# Designing a helical minibinder against a phage head-tail connector protein

The target was a phage head-tail connector protein from Bacillales.

Target sequence: MLNRVLIRKPDIDNDIAEELIRTAKDRIKLRVGYYEDVFPSELESIVVEVVCAMYNRMQLNQEGVDSERVDVFSVKFIANLLDEYDEELEAFKRKVHEEELEVSGHAKLRFL

Starting minibinder: SDEEERERILRELRQEYMAEMQEYSEEAYETLERGGSEEELDEIAEEMAELSAEYFAKMRAVQ

Backbone model:
Amino acid sequence: MLNRVLIRKPDIDNDIAEELIRTAKDRIKLRVGYYEDVFPSELESIVVEVVCAMYNRMQLNQEGVDSERVDVFSVKFIANLLDEYDEELEAFKRKVHEEELEVSGHAKLRFL
Amino acid sequence: SDEEERERILRELRQEYMAEMQEYSEEAYETLERGGSEEELDEIAEEMAELSAEYFAKMRAVQ
Repeated sequence: MLNRVLIRKPDIDNDIAEELIRTAKDRIKLRVGYYEDVFPSELESIVVEVVCAMYNRMQLNQEGVDSERVDVFSVKFIANLLDEYDEELEAFKRKVHEEELEVSGHAKLRFL
Repeated sequence: SDEEERERILRELRQEYMAEMQEYSEEAYETLERGGSEEELDEIAEEMAELSAEYFAKMRAVQ
């Protein structure tokens, strides 16, 4: 995933890119309710675009800006940005839910 | 070449996108400075998010 970000943003610092990737993954995981060890490959392109959007915003001229109020706006931006992927994220949620029902069918028999 | 033309198109798309994002960013910080409402800030964040998603869609179409 880092390599895909570096292709689009060759000037980004690796530590900044890793932090933005972690942030985007965490927000997406909360949005779709997915906590498996391996991040789902079908959502990687969304992570890359979200990270690039976050970095694009960091590159804007923001001289004299109060950092506390910037943090509030950053949260609003990320939330609104994820809404732009709502169709893909909701489709992923349905896929995961259907897979859980198949497993829970077997597990439900175990609990009886 | 076709690759040089594609790179020119992508560069122009990025330049326009960043200029528009800068305008929204200035509006957001002016709103924050004057103590604007959460609704005003959310509207600006929504516009910036829509612009970003539109930009990425245009980039994908050029590939």

All structures and binding outcomes described here came from computer prediction, not from measurement.

## The middle of the binder's first helix

The first design combined M18→N, M21→F, S25→M and S52→N, and ranked far below the starting binder. Originally, M18 had rested against the target's N56 and M21 against its L60 and F77, while both serines sat at the margins of contact. The variant had no reliably predicted placement, so the loss could not be traced to any one substitution.

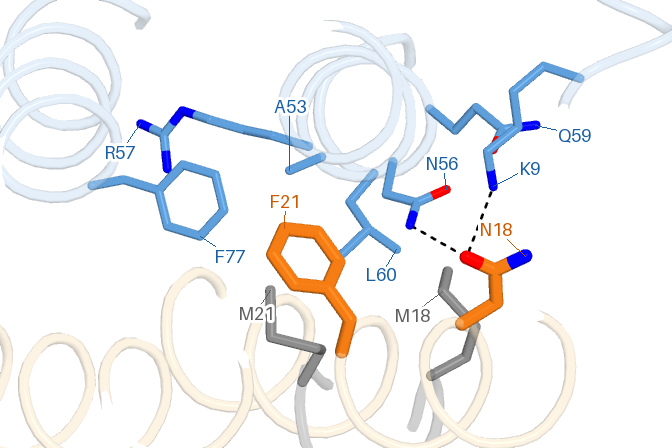
M21→F and M18→N near the target's N56, L60 and F77, with old side chains in gray, new ones in orange and target residues in blue. Here and below, any dashes link polar atoms that lie close in one sampled model; a bond that most other predictions lack is treated as absent in the text.

With S25→N alone, predicted binding was stronger than at the start. Serine had only grazed the target's L60 and Q62, whereas asparagine lay against L60. Its extra reach probably filled space beside this loop while keeping the position polar. Although the binder's Y17 lost its hydrogen bond to the target's N56, this became the best design so far.

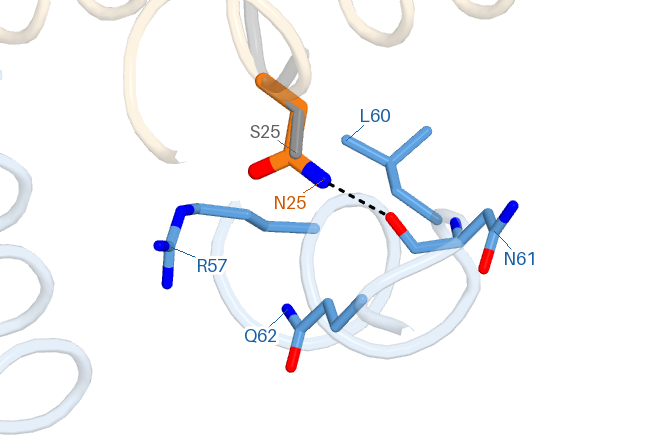
S25→N beside the target's R57, L60, N61 and Q62.

## The second helix and the loop-facing position 29

E50→R, in the second helix, left the ranking about level with the best design so far. Glutamate had sat close to the target's E84, a like charge, and arginine removed that pairing but scarcely reached E84 itself. The position seemed too peripheral for its charge to matter much, and the substitution was not kept.

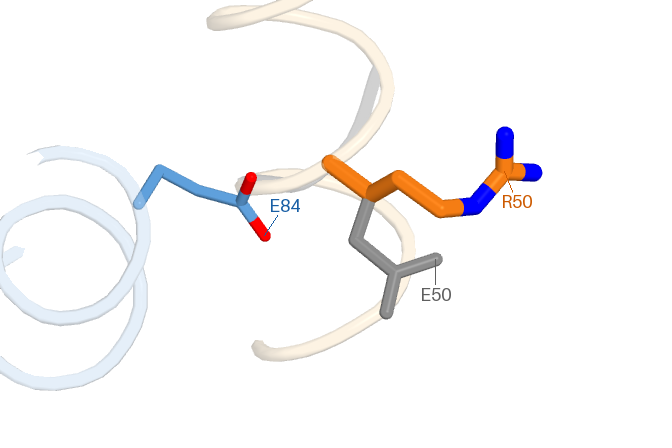
E50→R near the target's E84.

A45→V came out far behind in the prediction. Alanine had lain against the target's F73 and K76, and valine reached F77 as well. Around it, the binder's I44 lost F73, its Y29 and A49 gained contact with F73 and F77 respectively, and its D42 traded a hydrogen bond to the target's N80 for a salt bridge to K76. These shifts did not readily explain so large a drop.

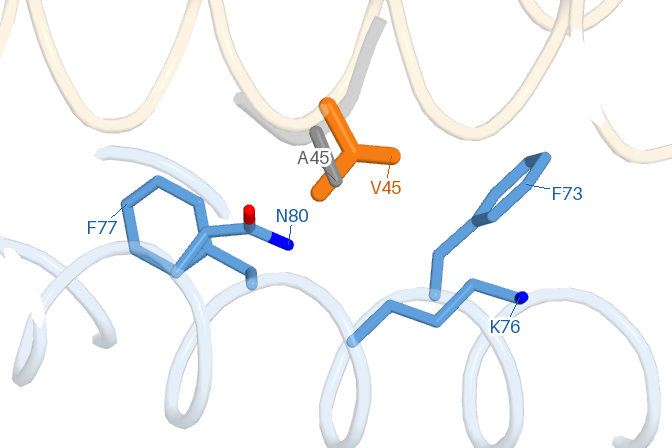
A45→V among the target's F73, K76, F77 and N80.

Predicted binding was weaker with Y29→R, in the first helix. Tyrosine had hydrogen-bonded to the target's R57 and Q62 and leaned on Q62 and V65. Arginine offered only a hydrogen bond to the target's N61. In this setting, the flexible side chain apparently failed to replace the packing that the ring had supplied.

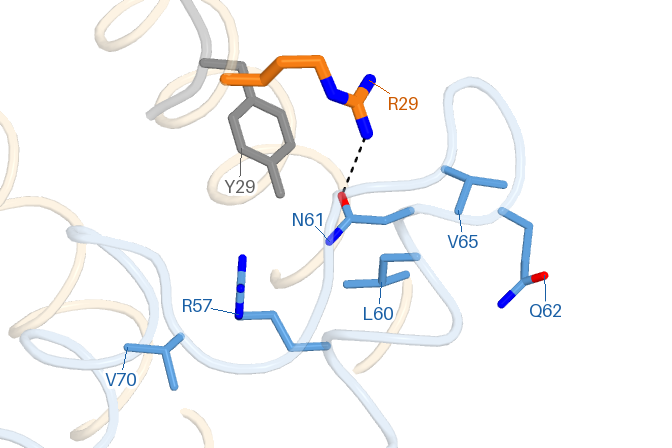
Y29→R with the target's R57, N61, Q62 and V65.

A design carrying A45→F, A49→W and F56→K ranked far lower than the best so far, with no dependable binding position. The alanines had fitted closely against the target, A45 at F73 and K76 and A49 at N80 and L81, so large rings may have crowded the helix away. The binder also gave up the ring of F56, which had covered the target's E49, C52 and A53.

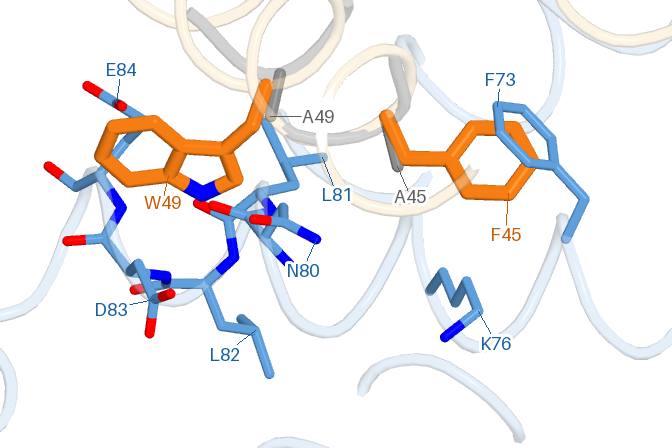
A45→F and A49→W laid onto the earlier design's pose, near the target's F73, K76, N80 and L81.

F56→K by itself also made predicted binding much weaker, again without a convincing complex. Lysine might look like a good partner for the target's E49, but phenylalanine had spread across C52 and A53 too, and a charged, flexible chain is a poor cover for such small nonpolar residues. Since this substitution sufficed for a large loss, the preceding design said little about its added rings.

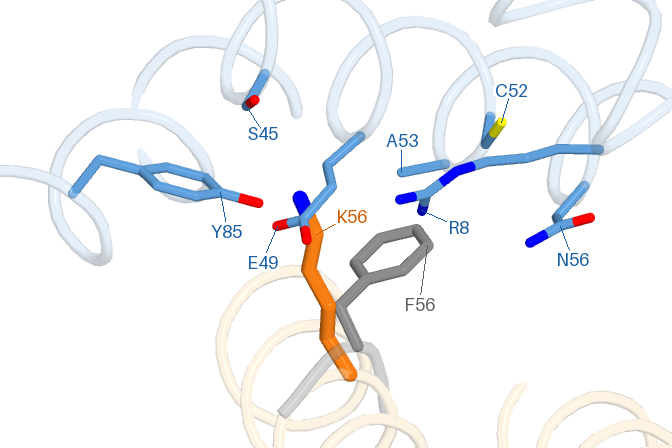
F56→K laid onto the earlier design's pose, facing the target's E49, C52 and A53.

Y29→Q fell behind the best design so far in the prediction. Glutamine still touched the target's V65 but lost tyrosine's interactions with R57 and Q62, and the binder's D42 switched from the target's N80 to K76. Like arginine, it appeared to engage less of the loop than the ring had.

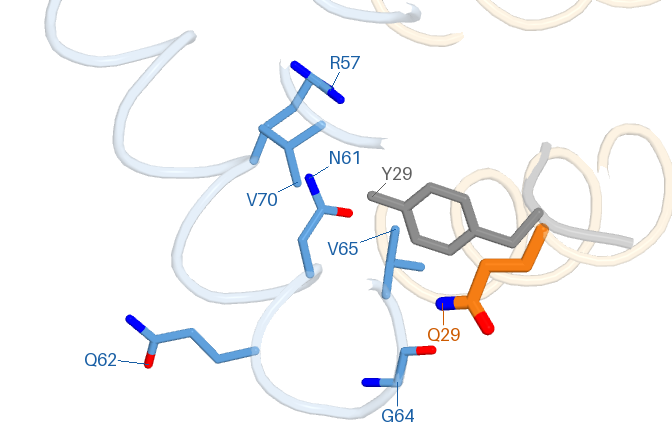
Y29→Q near the target's R57, Q62 and V65.

## Around the binder's turn and the target's F73

Together, L32→M, E46→K and E50→R gave stronger predicted binding. Near the end of the first helix, leucine had just brushed the target's R69. Methionine settled against R69, V70 and F73, with a backbone hydrogen bond to R69, suggesting that a longer, unbranched chain suited this patch. On the second helix, K46 lay against the target's N80, which glutamate had hardly reached, and A49 picked up F77. R50 remained marginal, as when tried alone, but the contributions of M32 and K46 could not be separated. All three were carried forward in the new best design so far.

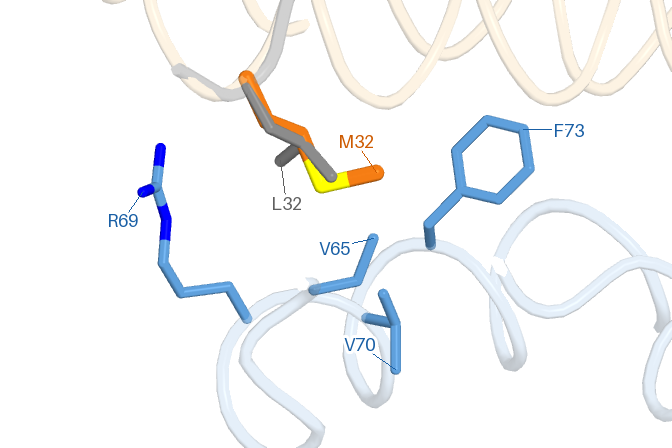
L32→M beside the target's V65, R69, V70 and F73.

The combination of D42→H, A45→I and K46→E ranked lower. The binder moved to a different pose, with I45 against the target's D15 and E19 instead of F73 and K76. Positions 42 and 46, which had both engaged the target's N80, no longer made persistent contact. Added bulk and altered charges may each have unsettled the original fit.

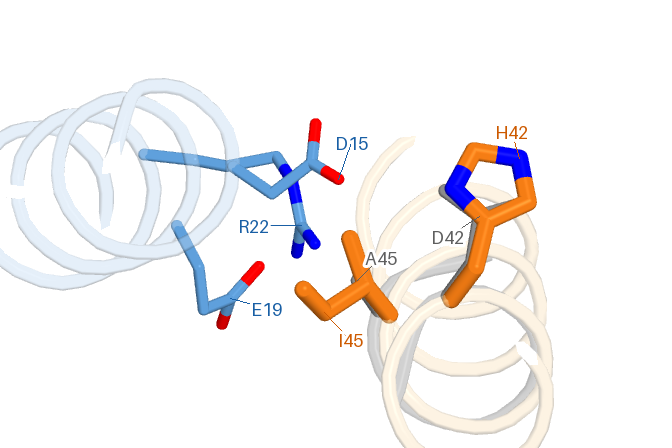
A45→I and D42→H near the target's D15, E19 and R22, with the old binder laid onto the new pose.

M32→K, D42→A and I44→T left the next design far behind in the prediction, and the binder again sat differently. K32 merely skimmed the target's M58, and neither A42 nor T44 held a lasting contact. The design had removed hydrophobic side chains from around the target's F73 along with the hydrogen bond to its N80, and either loss could have mattered.

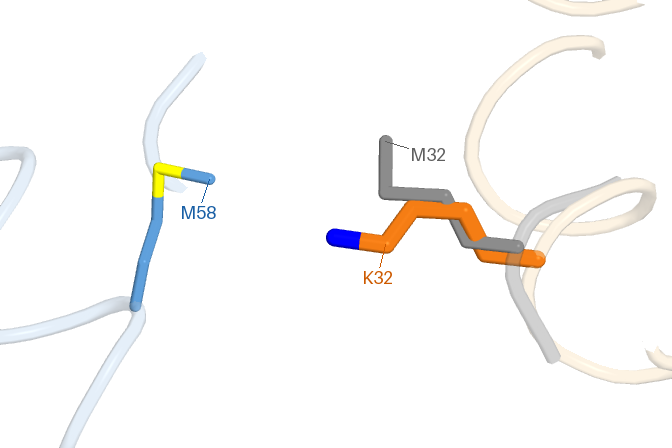
M32→K near the target's M58, with the old binder laid onto the new pose.

Predicted binding was much weaker with E33→K, D42→Q and I44→V. In another altered pose, K33 lay near the target's like-charged R69, which glutamate had only grazed. Q42 left the target's N80 for a glancing contact with D15, and V44 lost isoleucine's hold on F73. Replacing the binder's D42 was common to these displaced designs, but was never tested alone.

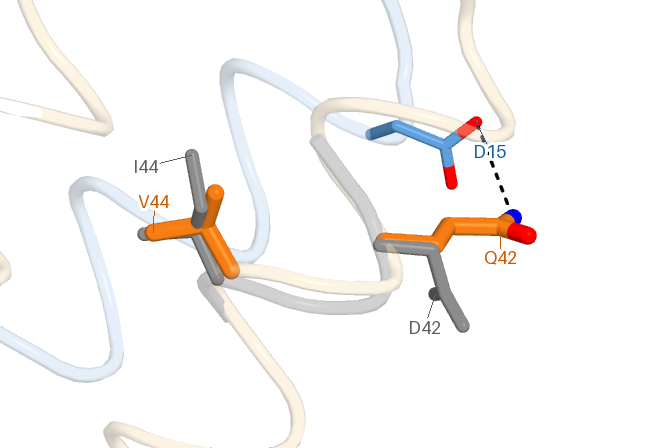
D42→Q and I44→V near the target's D15, with the old binder laid onto the new pose.

M32→W, E33→F and K46→E ranked far below the best design so far, and the prediction settled on no credible arrangement. Tryptophan may have been too broad for methionine's place among the target's R69, V70 and F73. However, the design also put a ring beside the target's R69 and removed the lysine that had met its N80, so the cause remained open.

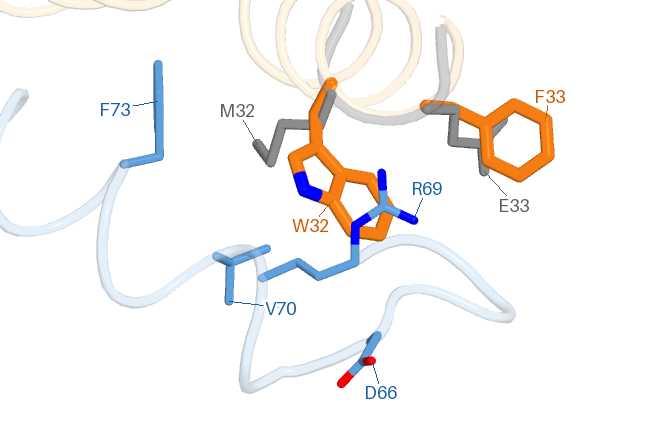
M32→W and E33→F laid onto the earlier design's pose, near the target's D66, R69, V70 and F73.

## The target's V65 loop and the neighboring helices

Y29→R, E33→K, A45→V and M59→V together came out ahead in the prediction. Tyrosine, by now without its hydrogen bonds, had rested on the target's Q62, V65 and V70. Arginine lay along N61 and V65 and hydrogen-bonded to the backbone of E63, while K33 moved from the fringe of R69 onto the target's G64 and V65. V45 added F77 to its contacts, and position 59 stayed clear of the target.

Elsewhere, the binder's N25 gained a hydrogen bond to Q62, M32 reached V65, and D42 exchanged N80 for a salt bridge with K76. Its M18 and L41 lost contact with L60 and K76, respectively. R29 and V45 had each lowered the ranking alone, so their effects evidently depended on their surroundings, perhaps on the fuller enclosure of the target's V65. No single substitution could take the credit, and all four entered the best design so far.

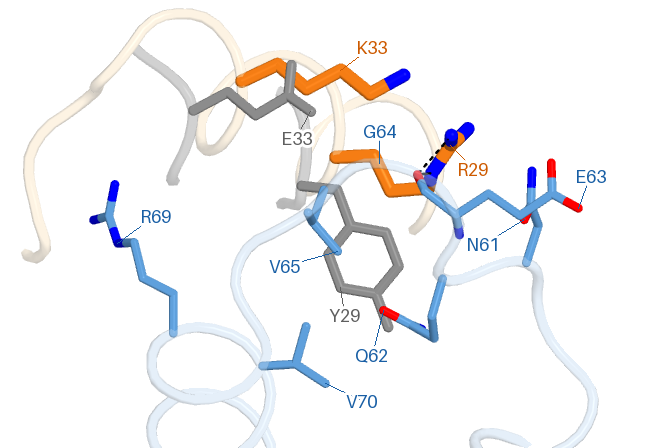
Y29→R and E33→K along the target's N61, E63, G64 and V65.

L41→R made predicted binding far weaker and left the binder's placement uncertain. Leucine, early in the second helix, had pressed against the target's F73. Arginine probably spoiled that hydrophobic contact while bringing positive charge toward the target's R69 and K76.

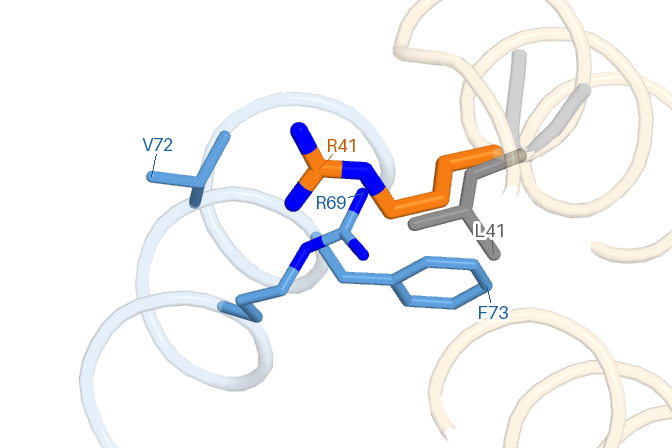
L41→R laid onto the earlier design's pose, near the target's R69, V72 and F73.

The design with E26→F, M32→V and A49→V ranked much lower and yielded no trustworthy complex. E26 had been at the very edge of contact with the target's N61. Valine was plausibly too short to span the target's V65, R69, V70 and F73 as methionine had, or too bulky for alanine's place against F77, N80 and L81. These possibilities were not separated.

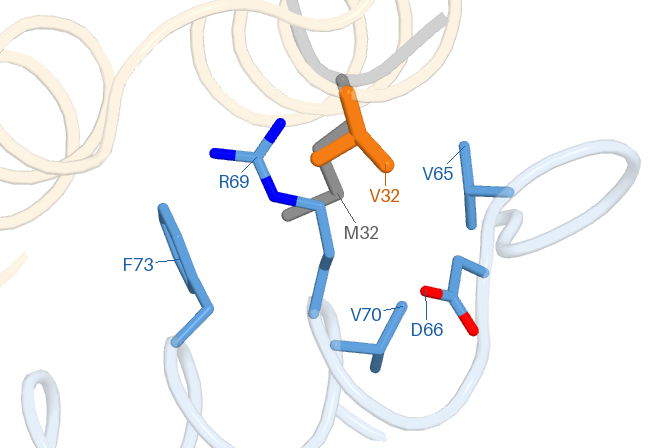
M32→V laid onto the earlier design's pose, beside the target's V65, R69, V70 and F73.

M48→W finished far behind in the prediction, with no well-defined binding mode. Methionine had nestled against the target's F73 and F77 in the middle of the interface. Tryptophan is also hydrophobic, but its rigid rings likely could not fit a space that a flexible chain had filled.

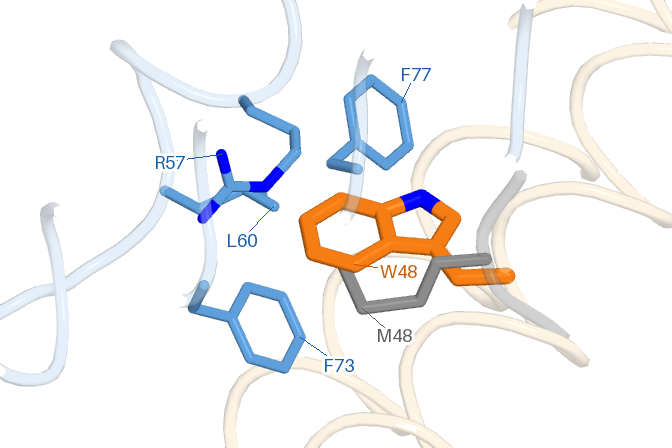
M48→W laid onto the earlier design's pose, among the target's R57, L60, F73 and F77.

With E38→Y, L41→I, K46→E and R50→E, predicted binding was again much weaker. E38 had formed salt bridges with the target's R69 and K76, whereas tyrosine found no consistent partner. I41 still met F73, and positions 46 and 50 stayed peripheral. The binder's N25, M32 and K33 also lost interactions with the target's Q62, V70 and V65, respectively. The missing salt bridges were the likeliest cause, though this was not isolated.

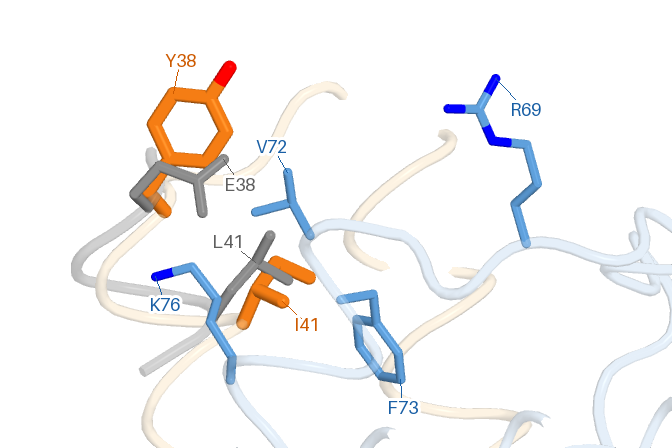
E38→Y and L41→I near the target's R69, F73 and K76.

Y17→F, E38→D, V45→Y and R60→M ranked far lower, and no pose could be assigned with confidence. The substitutions removed the hydroxyl bonded to the target's N56, shortened the acid paired with its R69 and K76, put a large ring against F73 and F77, and eliminated the salt bridge to E49. Any of these could have contributed.

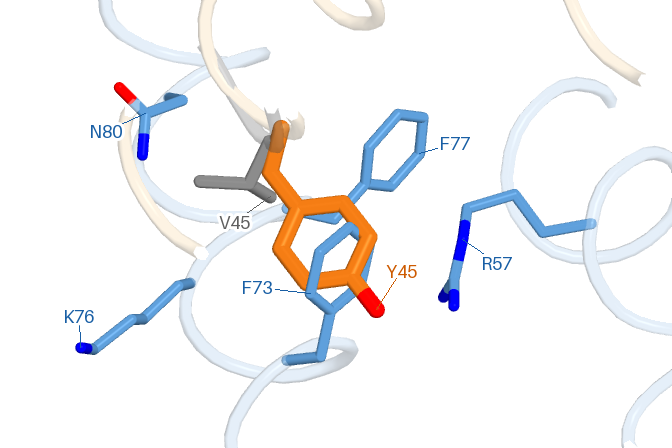
V45→Y laid onto the earlier design's pose, near the target's F73, K76 and F77.

## The interface as a whole

The best design overall carried S25→N, Y29→R, L32→M, E33→K, A45→V, E46→K, E50→R and M59→V. It ranked far higher than the starting binder, with a confidently predicted interface.

Final sequence: SDEEERERILRELRQEYMAEMQEYNEEARETMKRGGSEEELDEIVKEMARLSAEYFAKVRAVQ

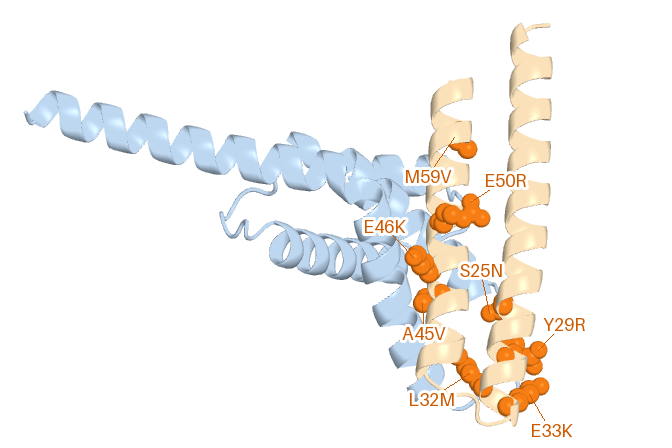
The final complex, with the target in pale blue, the binder in pale orange and the side chains that differ from the start as orange spheres.

The predictions favored a closely fitted hydrophobic surface around the target's F73 and F77, supplied by the binder's A28, M32, L41, I44, V45, M48 and A49. Flexible methionines suited positions 32 and 48, and position 45 accepted valine only in the right company. Farther along, the binder's F56 provided an aromatic cover for the target's C52 and A53.

Around this core, the favored design used polar side chains. The binder's N25 met the target's L60 to Q62, and the long chains of R29 and K33 worked in combination around V65. Acidic E38 and D42 answered the target's basic patch at R69 and K76, while Y17 hydrogen-bonded to its N56 and R60 paired with its E49.

The clearest predicted penalties came from positive charge at binder positions 41 and 56 and from tryptophan at 48. With less certainty, because those substitutions came in groups, the predictions also argued against large rings at 32, 45 and 49, smaller side chains at 44, and giving up the acids at 38 and 42.